# Nanobody variants against a thioredoxin family protein

The target was a thioredoxin family protein from *Lactiplantibacillus plantarum*.

Target sequence: MRQRLSKKTPAVLLFYQLGCRDCRQIAPQVLRSEFKNYFSQTLQIVNINTQKAENRRYLTQFKVTQTPTLIRYDHGQVTRYQGTNLTKIKHLLTEN

Starting nanobody, numbered sequentially along the chain: EVQLVESGGGLVQPGGSLTLSCAASGFTFSSYLLAWYRQAPGKKRELVAGISSALYAFYMDSVKGRFTISRDNAKNSVYLQMNSLRAEDTAVYYCAAINTGKRPYGYWGQGTLVTVSS

Here is the predicted structure of the unmutated complex.
Amino acid sequence: MRQRLSKKTPAVLLFYQLGCRDCRQIAPQVLRSEFKNYFSQTLQIVNINTQKAENRRYLTQFKVTQTPTLIRYDHGQVTRYQGTNLTKIKHLLTEN
Amino acid sequence: EVQLVESGGGLVQPGGSLTLSCAASGFTFSSYLLAWYRQAPGKKRELVAGISSALYAFYMDSVKGRFTISRDNAKNSVYLQMNSLRAEDTAVYYCAAINTGKRPYGYWGQGTLVTVSS
């Protein structure tokens, strides 16, 4: 069995932390996408809690300094956004 | 083996209250979005409320202000407090655990019936 990445649905890494005001501000948009994708399975969202020790290596690897940070992988394209602008977040959470 | 078991359904008069519970096992509960869906006779299953691993809650407009979702990760449980119940809230209520970063994306419970009637 080969990796499923070559023809996979897009994936978004969402870096967040508990008690983060900005994370709370974007949460409705993220949750809407997760509820929608439950049925369609057209977007993967990987939630990465930056407060957990097992995730600290990803902060260095992806140069994450603030939360929320979203990194989208879509057919070889990588798009990054750090902030709370809902239009930019909606674009990163767009299904194919 | 994954299990989601709903309880707390029953018959209640309009304006009354019920608390639904869902006990989960067989997966890492704290990493999942928990949700309640409902299905009335002859209708599609619809989202009612969801709560993230970070305790951020989301509600459909029809229940906002009347229903409250909560979770207790230590007890692997999610709850739905339903107040000011109306006849149109009559449905089978389903617990769901969702993680779109994994396969399978989620699991369903068996459902618990809520009937709101005089």

All structures and binding outcomes here were predicted by computer, not measured.

## 1. Gly106 to Lys

Swapping Gly106 to Lys in the binder's CDR3 loop was predicted to impair binding. The glycine had only grazed target Tyr38, and with lysine the nanobody could not be placed reliably. A long, charged side chain may have been hard to accommodate there.

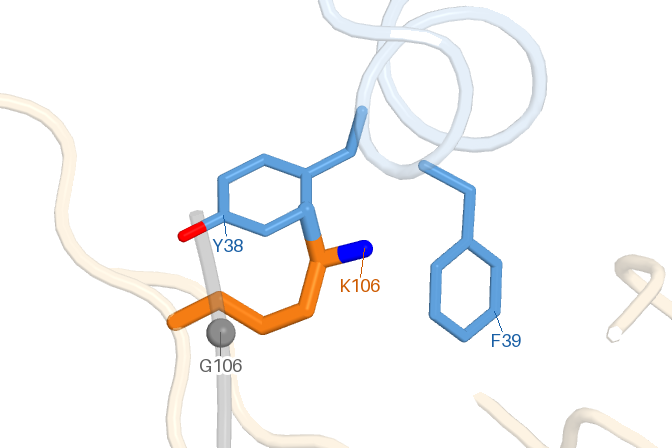
Gly106 to Lys near target Tyr38 and Phe39, with the old residue in gray, the new in orange and target residues in blue. Throughout, dashed lines are the polar contacts of just the one model drawn; the text counts only contacts that most of the models share.

## 2. Gly106 to Phe

With Gly106 to Phe, predicted affinity fell below that of the start. An aromatic ring could in principle stack on target Tyr38, but no dependable binding pose emerged. Since phenylalanine is neutral, bulk or lost backbone freedom seemed a likelier cause than charge.

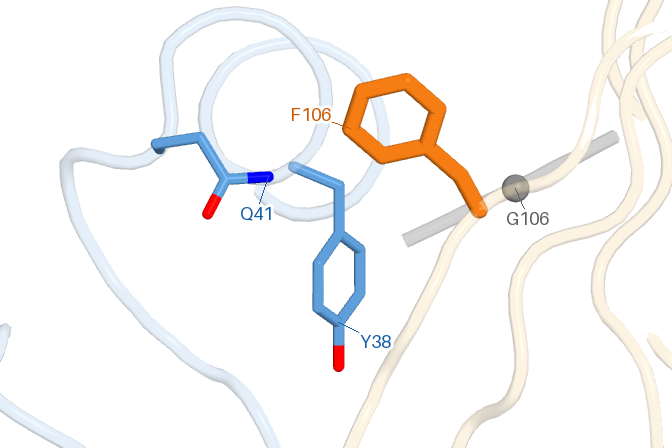
Gly106 to Phe beside target Tyr38 and Gln41.

## 3. Arg103 to Thr

The design carrying Arg103 to Thr in CDR3 was expected to be a weaker binder than the start. Arginine had made glancing contact with target Thr9 and Gln41, while the variant's placement was uncertain. Such faint contacts did not explain the loss.

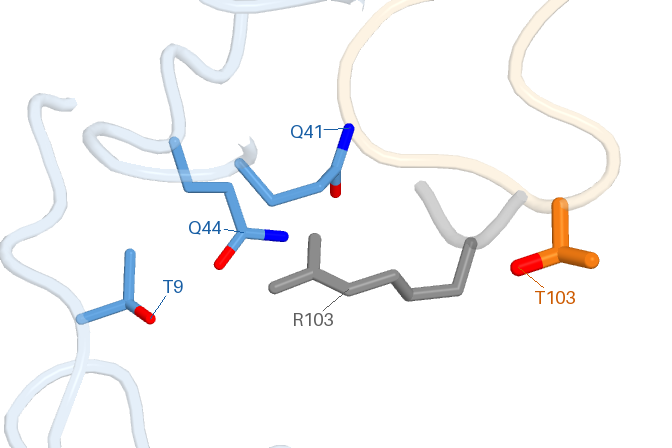
Arg103 to Thr with target Thr9, Gln41 and Gln44.

## 4. Ser53 to Arg and Tyr56 to Arg

Two CDR2 swaps, Ser53 to Arg and Tyr56 to Arg, were together predicted to be damaging. Ser53 had no consistent partner, but Tyr56 had rested against target Arg24 and Ala27. The variant had no reliable pose. Replacing that ring with a positive charge near Arg24 was a plausible cause, although neither swap was tested alone.

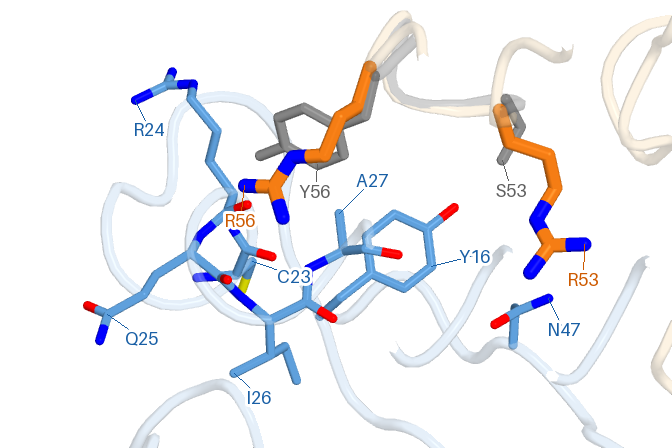
Tyr56 to Arg and Ser53 to Arg, laid onto the earlier pose near target Tyr16, Arg24, Ala27 and Asn47.

## 5. Tyr105 to Trp

Changing Tyr105 to Trp in CDR3 gave a design predicted to bind more weakly than the start. Tyrosine had lain against target Gln41, and with tryptophan the complex could not be modelled with confidence. The larger ring may have fitted poorly.

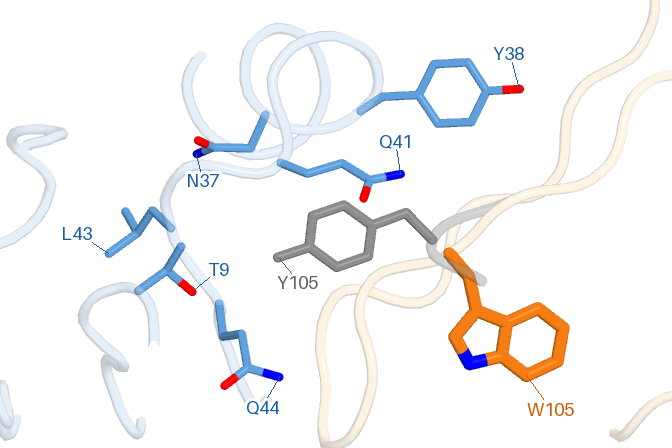
Tyr105 to Trp, superimposed on the earlier pose near target Tyr38, Gln41 and Gln44.

## 6. Arg103 to Thr and Tyr107 to Phe

Combining Arg103 to Thr with Tyr107 to Phe in CDR3 left predicted affinity about the same, and the start remained the best design so far. Arg103 had brushed target Thr9 and Gln41, and Tyr107 target Tyr38, but neither replacement kept a steady contact.

The nanobody shifted. Its Phe58 reached target Pro28 and Leu31, and its Tyr105 backbone hydrogen-bonded to target Tyr38, while its Tyr37 and Trp108 lost packing against target Phe39 and Tyr38, respectively. These changes may have balanced out, though why the pair fared better than Arg103 to Thr alone was unclear.

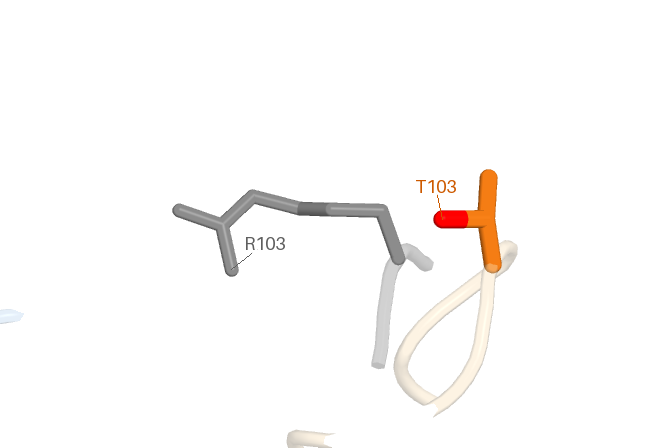
Arg103 to Thr, with the old binder laid onto the new pose and no target residue near enough to draw.

## 7. Ile98 to Asn and Gly101 to Leu

Predicted affinity fell when Ile98 to Asn and Gly101 to Leu were made together in CDR3. Ile98 had nestled against target Phe35 and Tyr38, and Gly101 had shared a backbone hydrogen bond with target Ile45. The variant gave no trustworthy pose. Polar asparagine may have suited the aromatic surface poorly, or leucine may have disturbed the backbone pairing.

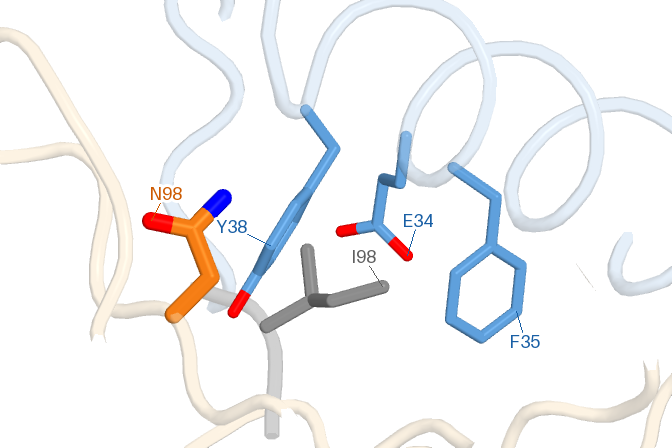
Ile98 to Asn among target Glu34, Phe35 and Tyr38.

## 8. Gly106 to Met

Gly106 to Met was predicted to weaken binding relative to the start. Glycine's light contact with target Tyr38 gave way to an uncertain placement. Charged, aromatic and flexible nonpolar side chains had now all fared poorly, suggesting that this position needed glycine's small size or backbone freedom.

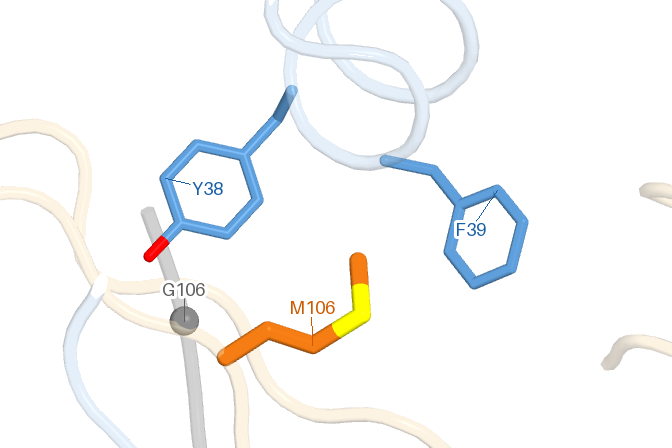
Gly106 to Met next to target Tyr38 and Phe39.

## 9. Phe58 to Ala

The CDR2 swap Phe58 to Ala was predicted to be tolerated, but offered no gain and was not kept. The ring had covered target Arg32 and Phe35, whereas alanine met target Pro28 in a shifted pose. The backbone of binder Tyr59 hydrogen-bonded to target Arg32, and binder Ile98 and Pro104 gained packing against target Phe39 and Tyr38, respectively. These gains may have offset both the missing ring and the lost packing of binder Trp108 against Tyr38.

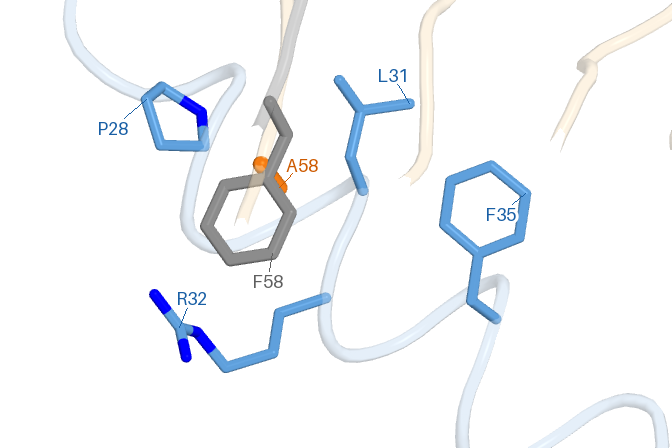
Phe58 to Ala with target Pro28, Leu31, Arg32 and Phe35.

## 10. Tyr56 to Arg and Tyr107 to Thr

A design with Tyr56 to Arg in CDR2 and Tyr107 to Thr in CDR3 was predicted to bind more weakly than the start. Tyr56 had leaned on target Arg24 and Ala27, while Tyr107 had only skimmed target Tyr38. The new contacts could not be established. Both designs containing Arg56 had lost ground, which cast suspicion on that swap without isolating it.

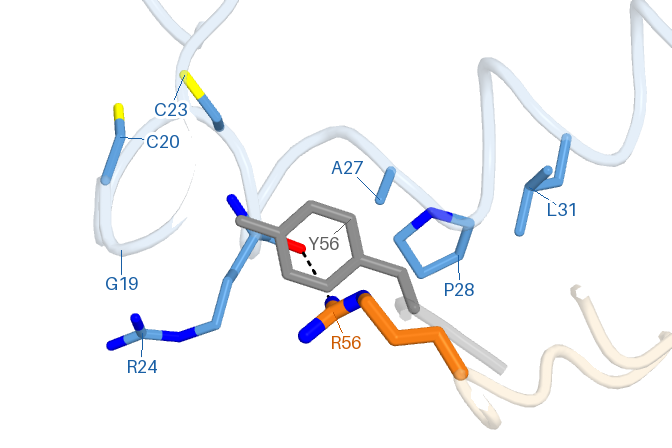
Tyr56 to Arg near target Cys23, Arg24, Ala27 and Pro28.

## 11. Leu33 to Ala

With Leu33 to Ala in CDR1, predicted affinity rose sharply, and this became the best design so far. Leucine had contacted target Leu31 and Phe35, while alanine touched only Phe35. The nanobody settled differently, bringing its Tyr37 against target Phe35, its Phe58 against target Leu31 and its Met60 against target Arg32. Binder Trp108 gave up its packing against target Tyr38.

Leucine had probably held the surfaces apart. Trimming one side chain can cost a local contact yet let its neighbors fit more closely.

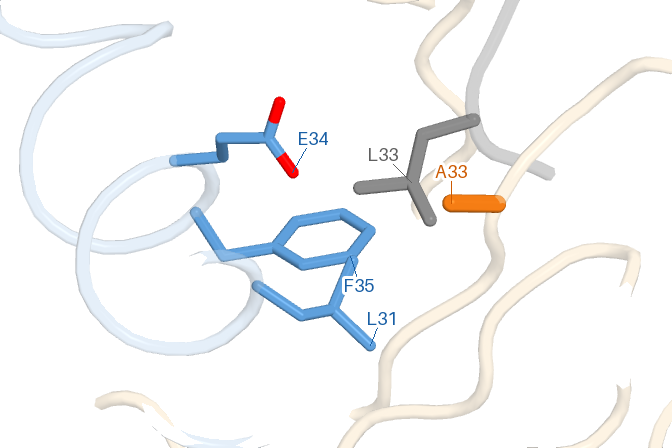
Leu33 to Ala facing target Leu31, Glu34 and Phe35.

## 12. Ala57 to Thr and Lys102 to Ile

Added to the Ala33 design, Ala57 to Thr in CDR2 and Lys102 to Ile in CDR3 were predicted to improve binding, and both were carried forward. Position 57 grazed target Pro28 before and after. Lys102 had scarcely reached target Tyr38, whereas isoleucine lay against target Tyr58. Binder Thr100 gained a backbone hydrogen bond with target Asn47, and binder Arg103 lost packing against target Tyr38. The new hydrophobic contact was a plausible explanation, but neither swap could be credited alone.

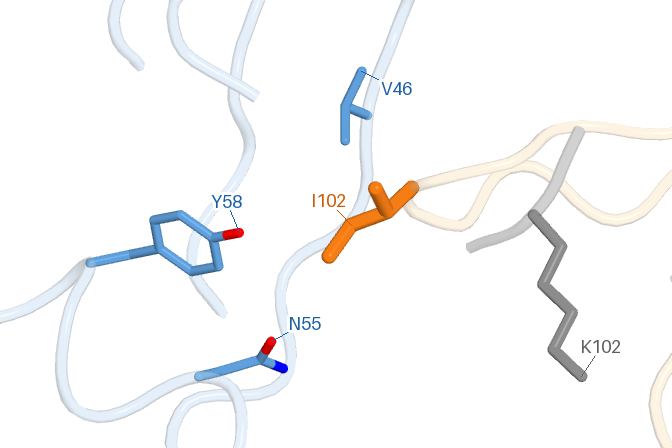
Lys102 to Ile near target Val46, Asn55 and Tyr58, with the old binder laid onto the new pose.

## 13. Ile98 to Leu

The CDR3 swap Ile98 to Leu was predicted to be advantageous and joined the best design so far. Leucine retained isoleucine's contacts with target Glu34, Phe35 and Tyr38, but not Phe39. Binder Thr100 lost its hydrogen bonds to target Glu34 and Asn47, and binder Gly101 took over the backbone pairing with Asn47. Binder Leu47 also reached target Lys36, and binder Ile102 met target Val46. Moving the side chain's branch point may have helped the loop settle along the target strand.

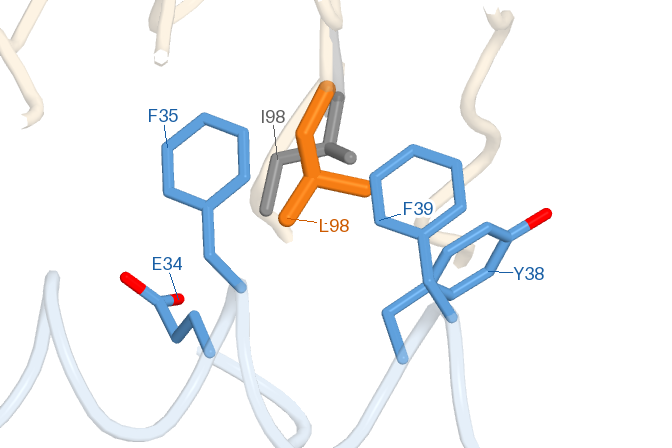
Ile98 to Leu among target Glu34, Phe35, Tyr38 and Phe39.

## 14. Tyr105 to Arg

Predicted affinity hardly moved when Tyr105 to Arg was made in the Leu98 design, and the swap was not retained. Both residues merely brushed target Tyr38, suggesting that this side chain contributed little in the current pose.

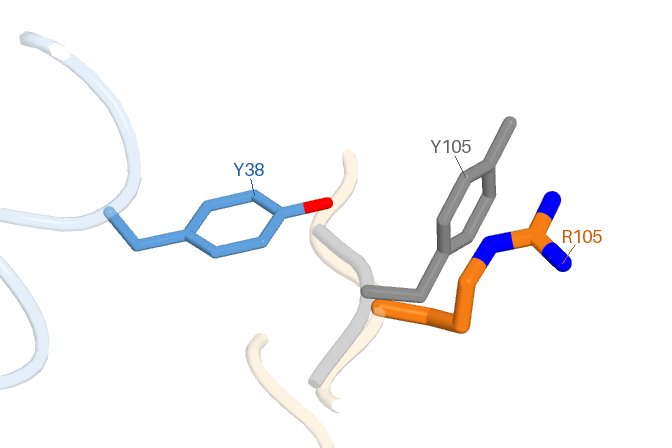
Tyr105 to Arg beside target Tyr38.

## 15. Arg103 to Tyr

The design with Arg103 to Tyr was expected to bind about as well as the best design so far, which stayed unchanged. Arginine had sat near the like charge of target Arg4, whereas tyrosine rested against that residue. Trading possible repulsion for packing looked favorable, so the contacts did not explain the lack of gain.

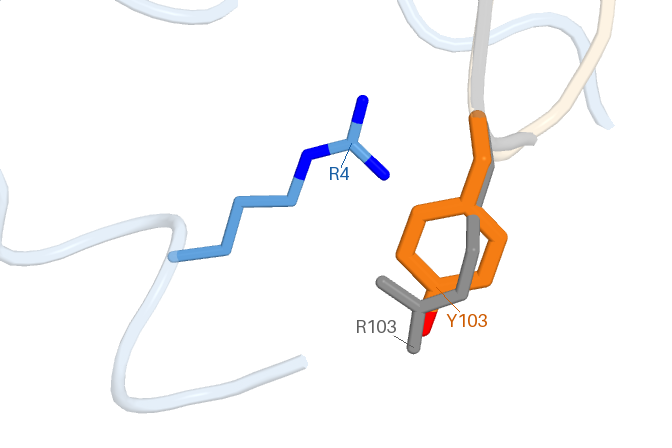
Arg103 to Tyr next to target Arg4.

## 16. Tyr105 to Thr

Tyr105 to Thr was predicted to be neutral and was set aside. Threonine kept the marginal contact with target Tyr38, although binder Ser52 lost its packing against target Leu31. The position apparently did not need an aromatic ring in this background.

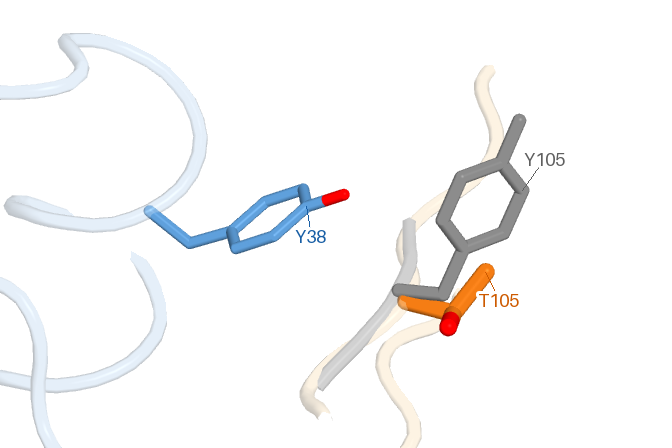
Tyr105 to Thr near target Tyr38.

## 17. Gly106 to Ile

After Gly106 to Ile, predicted affinity fell far below that of the best design so far. Glycine's backbone had hydrogen-bonded to target Tyr38. Isoleucine instead pressed against target Gln3, Phe35 and Tyr38 and paired with the Gln3 backbone. Binder Arg45 met target Phe39, and the backbone of binder Pro104 bonded to Tyr38.

However, binder Ala96 left Phe39, and binder Gly101 lost its backbone bond with target Asn47. The added bulk probably distorted CDR3 at a cost the new contacts could not repay.

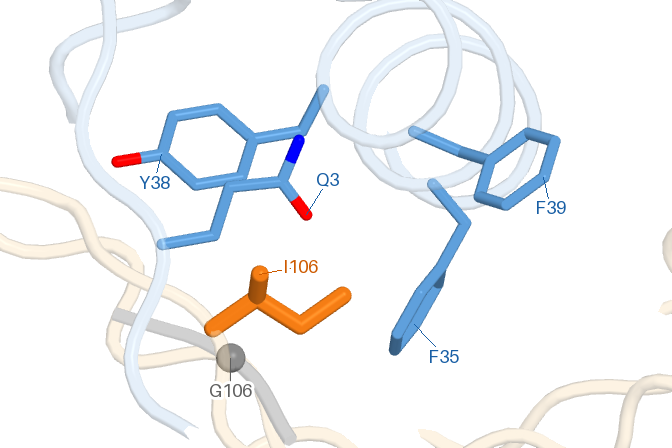
Gly106 to Ile with target Gln3, Phe35, Tyr38 and Phe39.

## 18. Pro104 to Tyr

Swapping Pro104 to Tyr in CDR3 was predicted to impair binding severely, and proline was kept. It had lain against target Tyr38. Tyrosine preserved that contact, reached target Gln44 and Ile45, and hydrogen-bonded to the Ile45 backbone. Yet the bond between binder Gly101 and target Asn47 disappeared again, suggesting that proline's rigid ring had helped hold the loop in shape.

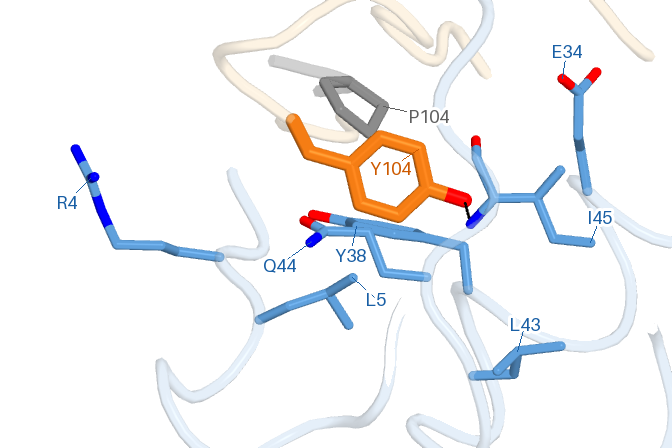
Pro104 to Tyr near target Tyr38, Gln44 and Ile45.

## The resulting design and the target's preferences

The best design overall was design 13, combining Leu33 to Ala, Ala57 to Thr, Ile98 to Leu and Lys102 to Ile. It was predicted to bind far more tightly than the start, with a confidently modelled interface.

Final sequence: EVQLVESGGGLVQPGGSLTLSCAASGFTFSSYALAWYRQAPGKKRELVAGISSALYTFYMDSVKGRFTISRDNAKNSVYLQMNSLRAEDTAVYYCAALNTGIRPYGYWGQGTLVTVSS

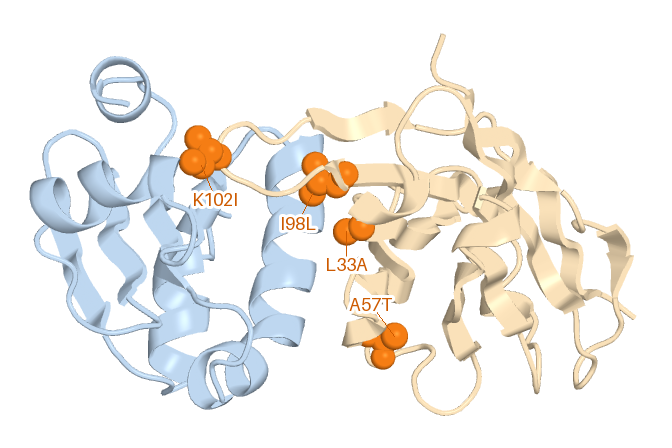
The final complex, with the target in pale blue, the binder in pale orange and side chains differing from the start as orange spheres.

The predictions favored a close, largely nonpolar fit around the target's helical residues Leu31, Phe35, Tyr38 and Phe39. Binder Ala33, Ala35, Tyr37, Leu47, Phe58 and Leu98 surrounded Phe35, while binder Ala96 and Trp108 covered Phe39. Alanine was preferred to leucine at binder position 33, and leucine to isoleucine at 98. Along the target strand, they favored backbone pairing of binder Gly101 and Ile102 with target Asn47, possibly helped by a hydrophobic side chain at 102.

They also favored keeping binder Gly106 and Pro104 and, less certainly, Tyr56 against target Arg24. Binder positions 58, 103 and 105 accepted some swaps without benefit. The changes to avoid were bulk at 106, tyrosine at 104, probably arginine at 56 and, at least in the starting design, tryptophan at 105, threonine alone at 103 and the pairing of Asn98 with Leu101. Extra contacts did not raise predicted affinity when CDR3 lost the pairing of its Gly101 with the target strand.